Interviewer: The target is a bacterial DUF2190 domain-containing protein.

Target sequence: MTALTEDKQIELQDGVEKAFPVAASQKIFGGALACVNAAGYALEGSDTAALIFQGIAMNQKDNSSGANGDLDVVIRRKGLVKVILDTAITQANVGDKVYLVDDQTVDVVGETTNDILCGVIVGYIDSTHAWIDIEPAVNQAS

Starting antibody Fv, numbered sequentially along each chain: VH: EVQLQQSGAEVVRSGASVKLSCTASGFSISDYFMHWVKQRPEKGLEWIGWIFGEGETIYVPKFQGKATMTADTSSNTAYLQLSSLTSEDTAVYYCNAKLRLFGGKSDYWGQGTLVTVSA VL: DIVMTQSQKFMSTSVGDRVSITCKASQNIRYRLAWYQQKPGQSPKLMIYSASKRYTGVPDRFTGSGSGTDFTLTISNMQSEDLADYFCQQLFNYPWTFGAGTKLELK

Modelled complex:
Amino acid sequence: MTALTEDKQIELQDGVEKAFPVAASQKIFGGALACVNAAGYALEGSDTAALIFQGIAMNQKDNSSGANGDLDVVIRRKGLVKVILDTAITQANVGDKVYLVDDQTVDVVGETTNDILCGVIVGYIDSTHAWIDIEPAVNQAS
Amino acid sequence: EVQLQQSGAEVVRSGASVKLSCTASGFSISDYFMHWVKQRPEKGLEWIGWIFGEGETIYVPKFQGKATMTADTSSNTAYLQLSSLTSEDTAVYYCNAKLRLFGGKSDYWGQGTLVTVSA
Amino acid sequence: DIVMTQSQKFMSTSVGDRVSITCKASQNIRYRLAWYQQKPGQSPKLMIYSASKRYTGVPDRFTGSGSGTDFTLTISNMQSEDLADYFCQQLFNYPWTFGAGTKLELK
């Protein structure tokens, strides 16, 4: 039984941004929808099995010649971001879940292979652009 | 069964306008990005732009003012109007229906329409 | 505008050969590249999208590769029906420009 019996001095962060080690041989652009792979290393978002969405890469990191973890990338885990839709949408799609196609492109339910949730549409812009809220997807952790 | 049927060849005078049509069967154009592509033998393929629905458009800047894309979902037909015709506009014009903006699902082409601009 | 360069306008080949057609972008376009086939008197036909993904019905002998600025369409075991013009197109930034094309011809 190791429950606390006194106050603990704790380390904490606000959790809006977090640094992740970058996967070997990968380049991540600033503004990218970003994932970790099965080994826990960051890379650009795509419709690829076993990727787990983490948020938006805050700047470019070029690990093209590096091993796993030679660089870190800061990922923002909260916010509304403008994304491209591969399948046309309308105002009626506000509230719909969206899934990764690539590092700036998403699609609606039934239109991706691996269904990696990356957000919920909260604003319609035009048939190919929307505001999405990424926080619901980040909080679902796989 | 899926088909894009384009209107017939046109011979038109310099300075005039022409309106080309592209009628879909086997699918609804309201779900598709309807693209137009110009082809001249020595100049290859030039993308003009796309229309979605009845008014959402993207044009290549050089075709702004030259080309006007419209669509009529009730007749399942997309249109390309070319104005102030010159010899540079003599070409084959293709319509191309794409279900995806970038992906490769359901990509259909019309047979092309030859426009010949005469003096 | 992004310029797409297909440096060889013509390529001579024989049935059964492996043929590689190149396309170079004037700037990094990631994988936003499509390949089209066009036979005389026909409309273009999508072969490859997203640099490496085959469109439905395209034979396995067609392989797209590359990213960034340098792209290749490879035809293994060339067949007579593969004699055509091949065009690349970038879909990274508007306007979505095409390469000038590469014509495959019999030796």

Designer: All structures and binding effects discussed here are computed predictions, not measurements.

Interviewer: Does the VH Gly103Asp candidate hold the target as well as the starting design?

Designer: No, it is predicted to hold less well. VH Gly103, in CDR-H3, has no stable contact with the target. Aspartate puts a negative charge near target Asp86, and repulsion probably outweighs the packing VH Arg100 gains against target Thr87. The starting design remains the incumbent.

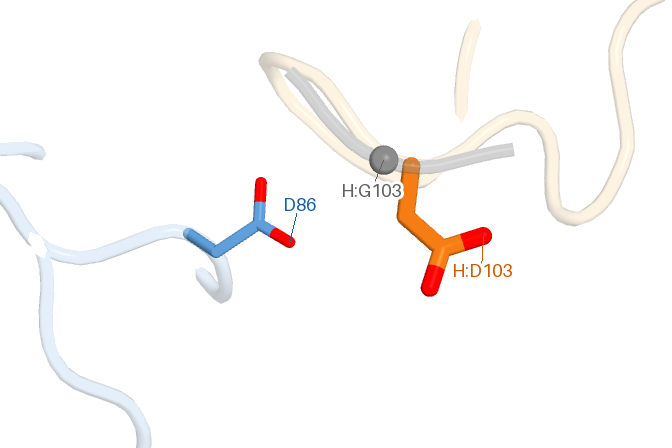
VH Gly103Asp is shown beside target Asp86, with the old side chain gray, the new one orange and target residues blue. The close-ups each come from a single predicted structure, whose polar contacts are dashed; the discussion ignores those that don't recur across predictions.

Interviewer: How does VH Phe102His compare with the incumbent?

Designer: Its predicted affinity falls far short, so the swap is dropped. VH Phe102, also in CDR-H3, rests against target Ile84 and makes a backbone hydrogen bond to target Asp86. Histidine's smaller, more polar ring may suit isoleucine poorly, but the modelled complex is too uncertain to show its contacts.

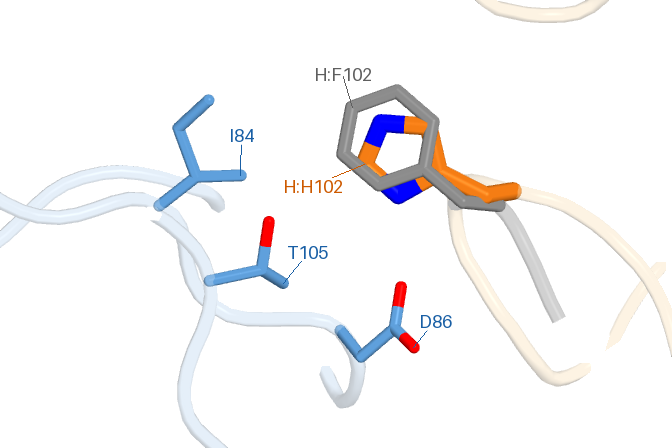
VH Phe102His is shown with target Ile84, Asp86 and Thr105.

Interviewer: What does VH Arg100Gly do to target engagement?

Designer: It probably strengthens it, and this candidate becomes the incumbent. In CDR-H3, the arginine lies against target Asp86, hydrogen-bonds to Thr87 and forms salt bridges with Asp107 and Glu111. Glycine only grazes Asp86. However, VH Lys105 now pairs with target Asp86 and Asp107, and VH Phe102 settles against Asp86. Removing the arginine may give its neighbours room to fit better.

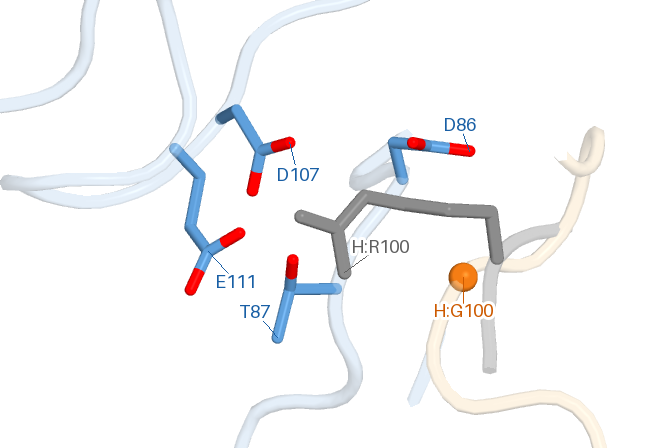
VH Arg100Gly is shown with target Asp86, Thr87, Asp107 and Glu111.

Interviewer: Should VH Phe102Asn be avoided?

Designer: Yes, predicted binding drops. In the incumbent, the ring contacts target Ile84, Asp86 and Thr105. Asparagine keeps the Asp86 contact and backbone hydrogen bond but loses the others, and VH Leu101 stops packing against Asp86. A short polar side chain seems unable to replace the ring, so phenylalanine stays.

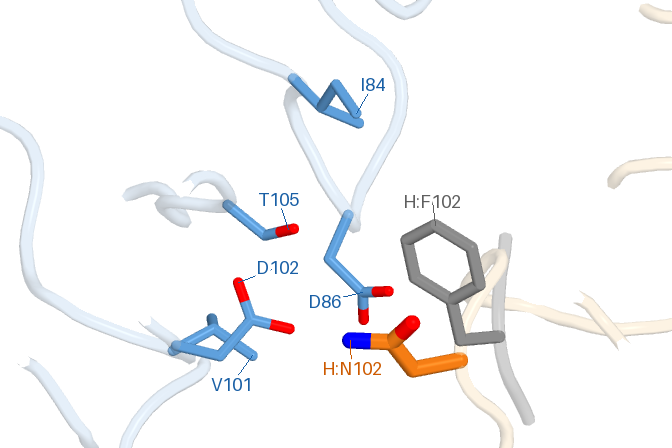
VH Phe102Asn is shown with target Ile84, Asp86, Val101, Asp102 and Thr105.

Interviewer: Does VH Lys105Ala give the target a stronger partner?

Designer: No, a far weaker one by prediction, and it is discarded. This CDR-H3 lysine forms salt bridges with target Asp86 and Asp107 and lies against Glu111. No reliable arrangement emerges with alanine. With VH Arg100 already gone, the swap presumably leaves that acidic cluster without a positive partner.

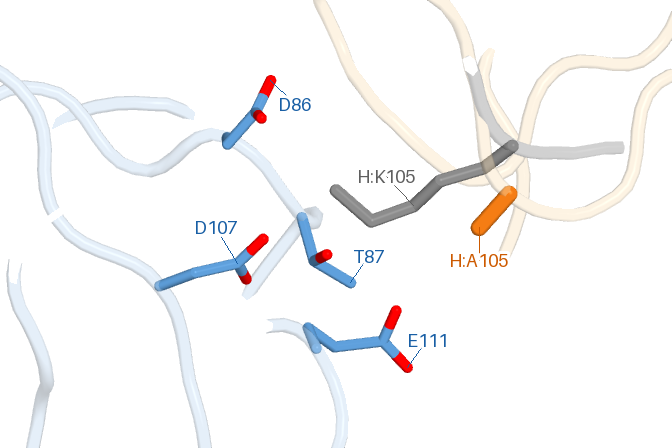
VH Lys105Ala is shown with target Asp86, Thr87, Asp107 and Glu111.

Interviewer: With VH Phe33Leu and VH Phe102Tyr together, does the antibody hold on as well as before?

Designer: Yes, about as well in the prediction, so the incumbent stays. VH Phe33, in CDR-H1, sits against target Ala88 and Thr128, whereas leucine only brushes Ala88. VH Tyr102 loses the packing on target Asp86 but keeps the backbone hydrogen bond and the Ile84 and Thr105 contacts. A similar ring seems tolerable there, although the swaps could offset each other.

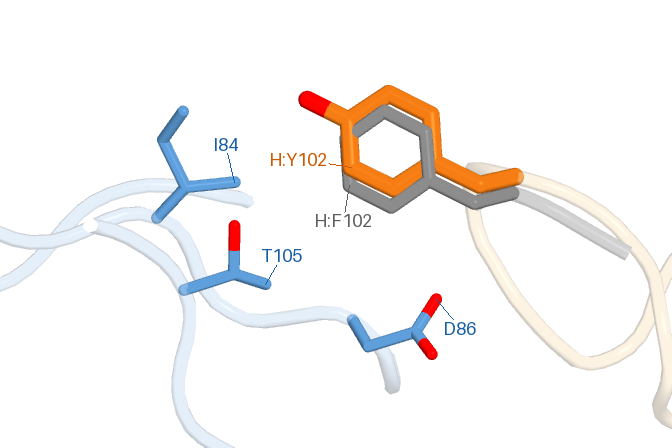
VH Phe102Tyr is shown with target Ile84, Asp86 and Thr105.

Interviewer: How does VH Gly103Leu compare in affinity?

Designer: It is predicted to outperform the incumbent, and replaces it. Glycine hardly reaches target Asp86. Leucine nestles against target Asp86 and Val101 and adds a backbone hydrogen bond to Asp86, though VH Phe102 gives up its packing on that residue. Unlike aspartate, leucine offers nonpolar surface without a repelling charge, which probably explains the difference.

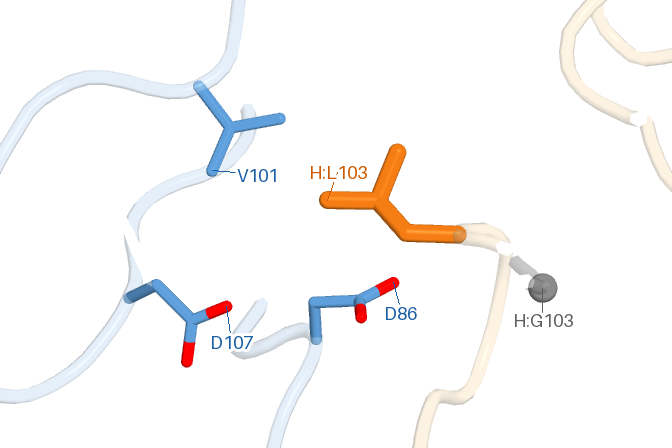
VH Gly103Leu is shown with target Asp86, Val101 and Asp107.

Interviewer: What follows from combining VH Phe33Trp and VH Leu99Lys?

Designer: Probably stronger engagement, and both swaps carry forward. Tryptophan keeps phenylalanine's contacts with target Ala88 and Thr128, extends to Asp86, Thr87 and Ser127, and hydrogen-bonds to Ser127, as its ring NH allows. VH Phe52 also reaches target Thr90. In CDR-H3, VH Lys99 only skims target Asp86 and Thr87, as leucine does, and now Ala88. Tryptophan changes the contacts more, but lysine's charge could suit this acidic surface, so neither gets sole credit.

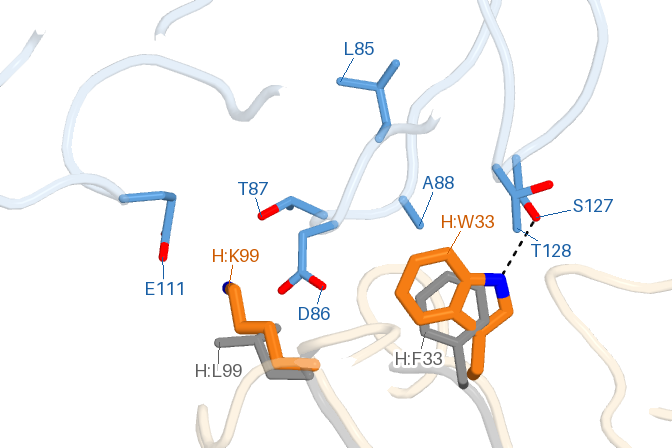
VH Phe33Trp and VH Leu99Lys are shown with target Leu85, Asp86, Thr87, Ala88, Glu111, Ser127 and Thr128.

Interviewer: Is VH Leu101Ile a swap to avoid?

Designer: Yes, modelled binding declines, so leucine stays. This CDR-H3 residue hydrogen-bonds to target Asp86 through its backbone and fits against Asp86 and Thr128. Isoleucine preserves the hydrogen bonds and the Thr128 contact but loses the Asp86 packing. VH Phe52 also leaves target Thr90, while VL Tyr31 meets target Asp102. Branching nearer the backbone may fit this spot less well.

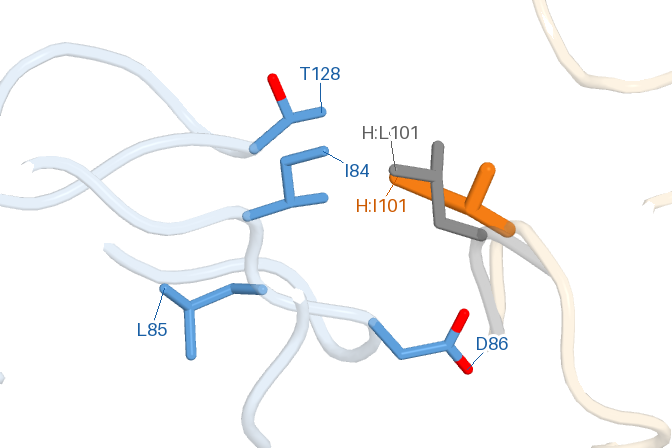
VH Leu101Ile is shown with target Ile84, Leu85, Asp86 and Thr128.

Interviewer: Does VH Phe52Asn make a stronger partner than the incumbent?

Designer: No, a much weaker one is expected, and it is set aside. The CDR-H2 ring covers target Ala88, Thr90 and Ser127, whereas asparagine offers only a hydrogen bond to Ser127. VH Trp33 loses its own Ser127 bond and its packing on target Asp86 and Thr87. New contacts, including VH Trp33 bonding to the Asp86 backbone and VH Glu54 meeting Thr90, apparently cannot compensate for the missing ring.

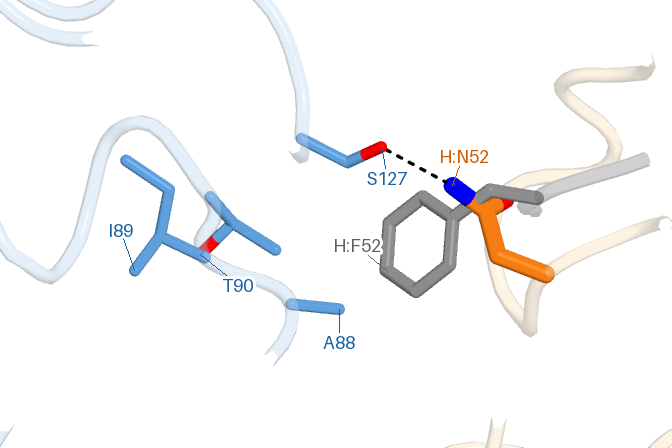
VH Phe52Asn is shown with target Ala88, Ile89, Thr90 and Ser127.

Interviewer: Does the candidate with VH Phe102Met and VH Leu103Val keep its hold?

Designer: It is predicted to hold less well, and neither swap is kept. Both residues retain their backbone hydrogen bonds to target Asp86. But methionine loses the ring's contact with target Ile84, and the shorter valine, while still against Asp86, misses target Val101. Either loss of nonpolar packing could be responsible.

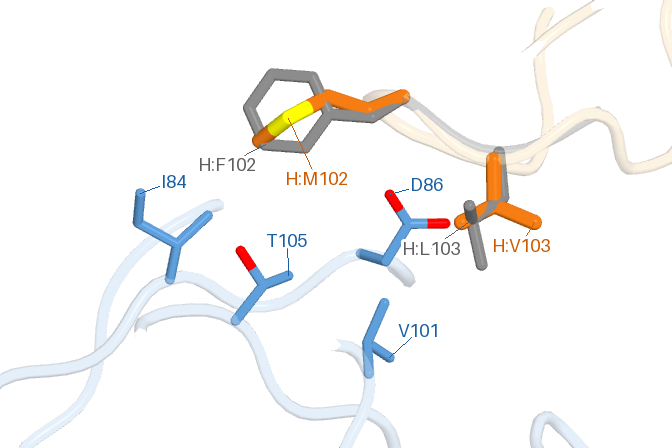
VH Phe102Met and VH Leu103Val are shown with target Ile84, Asp86, Val101 and Thr105.

Interviewer: Where does VH Leu101Lys stand against the incumbent?

Designer: Far below it in predicted affinity, so the incumbent is unchanged. Leucine fits against target Asp86 and Thr128, while the lysine version yields no trustworthy placement to inspect. Alongside the isoleucine result, this suggests the position needs leucine's shape, and that a nearby aspartate is not enough to make a positive charge welcome.

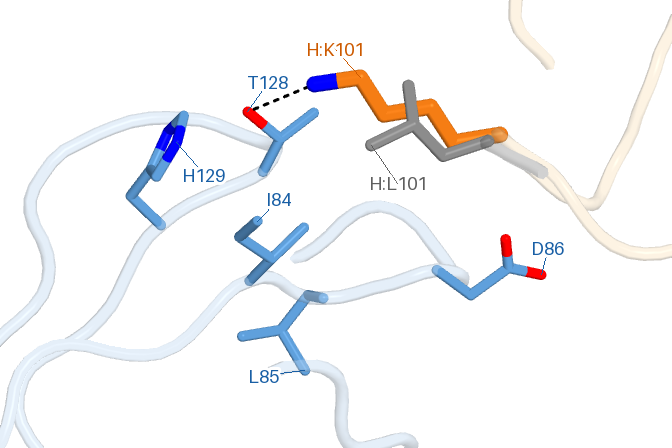
VH Leu101Lys is shown with target Ile84, Leu85, Asp86, Thr128 and His129.

Interviewer: What is the consequence of VH Phe102Val?

Designer: Probably weaker engagement, so phenylalanine remains. Valine keeps the backbone hydrogen bond to target Asp86 but loses Ile84, and VH Phe52 slips off target Thr90. Being nonpolar seems insufficient here. Among the modelled replacements, only tyrosine visibly keeps the Ile84 contact, which points to a need for a six-membered aromatic ring.

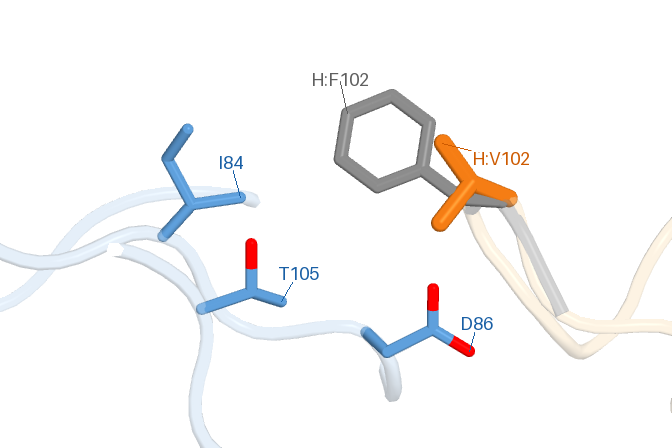
VH Phe102Val is shown with target Ile84, Asp86 and Thr105.

Interviewer: Should VH Phe52Ile be avoided?

Designer: Yes, computed binding falls, though less than with asparagine, and the swap is dropped. Isoleucine keeps target Ala88 but loses Thr90 and Ser127. VH Trp33 again loses its Ser127 hydrogen bond and its packing on target Asp86 and Thr87. The ring at VH 52 probably both covers the target and helps position the tryptophan.

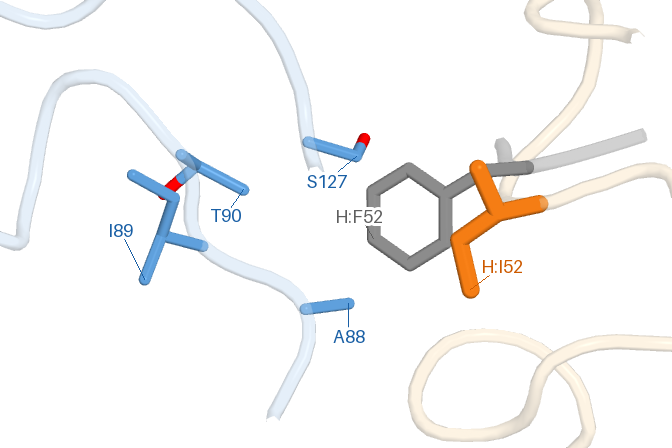
VH Phe52Ile is shown with target Ala88, Ile89, Thr90 and Ser127.

Interviewer: Which design comes out best overall?

Designer: The one carrying VH Phe33Trp, Leu99Lys, Arg100Gly and Gly103Leu, with VL unchanged. It is predicted to bind far better than the start, with a confidently modelled interface.

Its sequence: VH: EVQLQQSGAEVVRSGASVKLSCTASGFSISDYWMHWVKQRPEKGLEWIGWIFGEGETIYVPKFQGKATMTADTSSNTAYLQLSSLTSEDTAVYYCNAKKGLFLGKSDYWGQGTLVTVSA VL: DIVMTQSQKFMSTSVGDRVSITCKASQNIRYRLAWYQQKPGQSPKLMIYSASKRYTGVPDRFTGSGSGTDFTLTISNMQSEDLADYFCQQLFNYPWTFGAGTKLELK

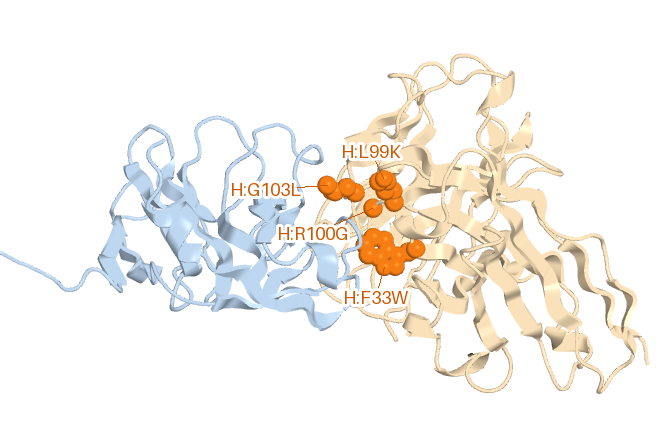
The whole final complex is shown with the target pale blue, the binder pale orange and side chains that differ from the start as orange spheres.

Interviewer: What does this target want from a binder?

Designer: The predictions favor a CDR-H3 that surrounds target Asp86 with backbone hydrogen bonds from VH 101 to 103. The preferred side chains are leucine at VH 101 against target Thr128, phenylalanine or possibly tyrosine at VH 102 against Ile84, and leucine at VH 103 against Val101. VH Lys105 supplies positive charge for target Asp86, Asp107 and Glu111, with glycine favored over arginine at VH 100.

Broad rings at VH 33 and 52 cover the target loops around Ala88 and Ser127, though the support for VH Trp33 is shared with VH Lys99. Other contacts go untested: VH Trp50 on target Thr128, VH Glu56 bonding to Ser127, VL Arg30 pairing with Glu44 and Asp103, and VL Arg32 with Asp102.

The predictions argue against aspartate at VH 103, isoleucine or lysine at VH 101, smaller or more polar substitutes for the rings at VH 52 and 102, and removing the positive charge at VH 105.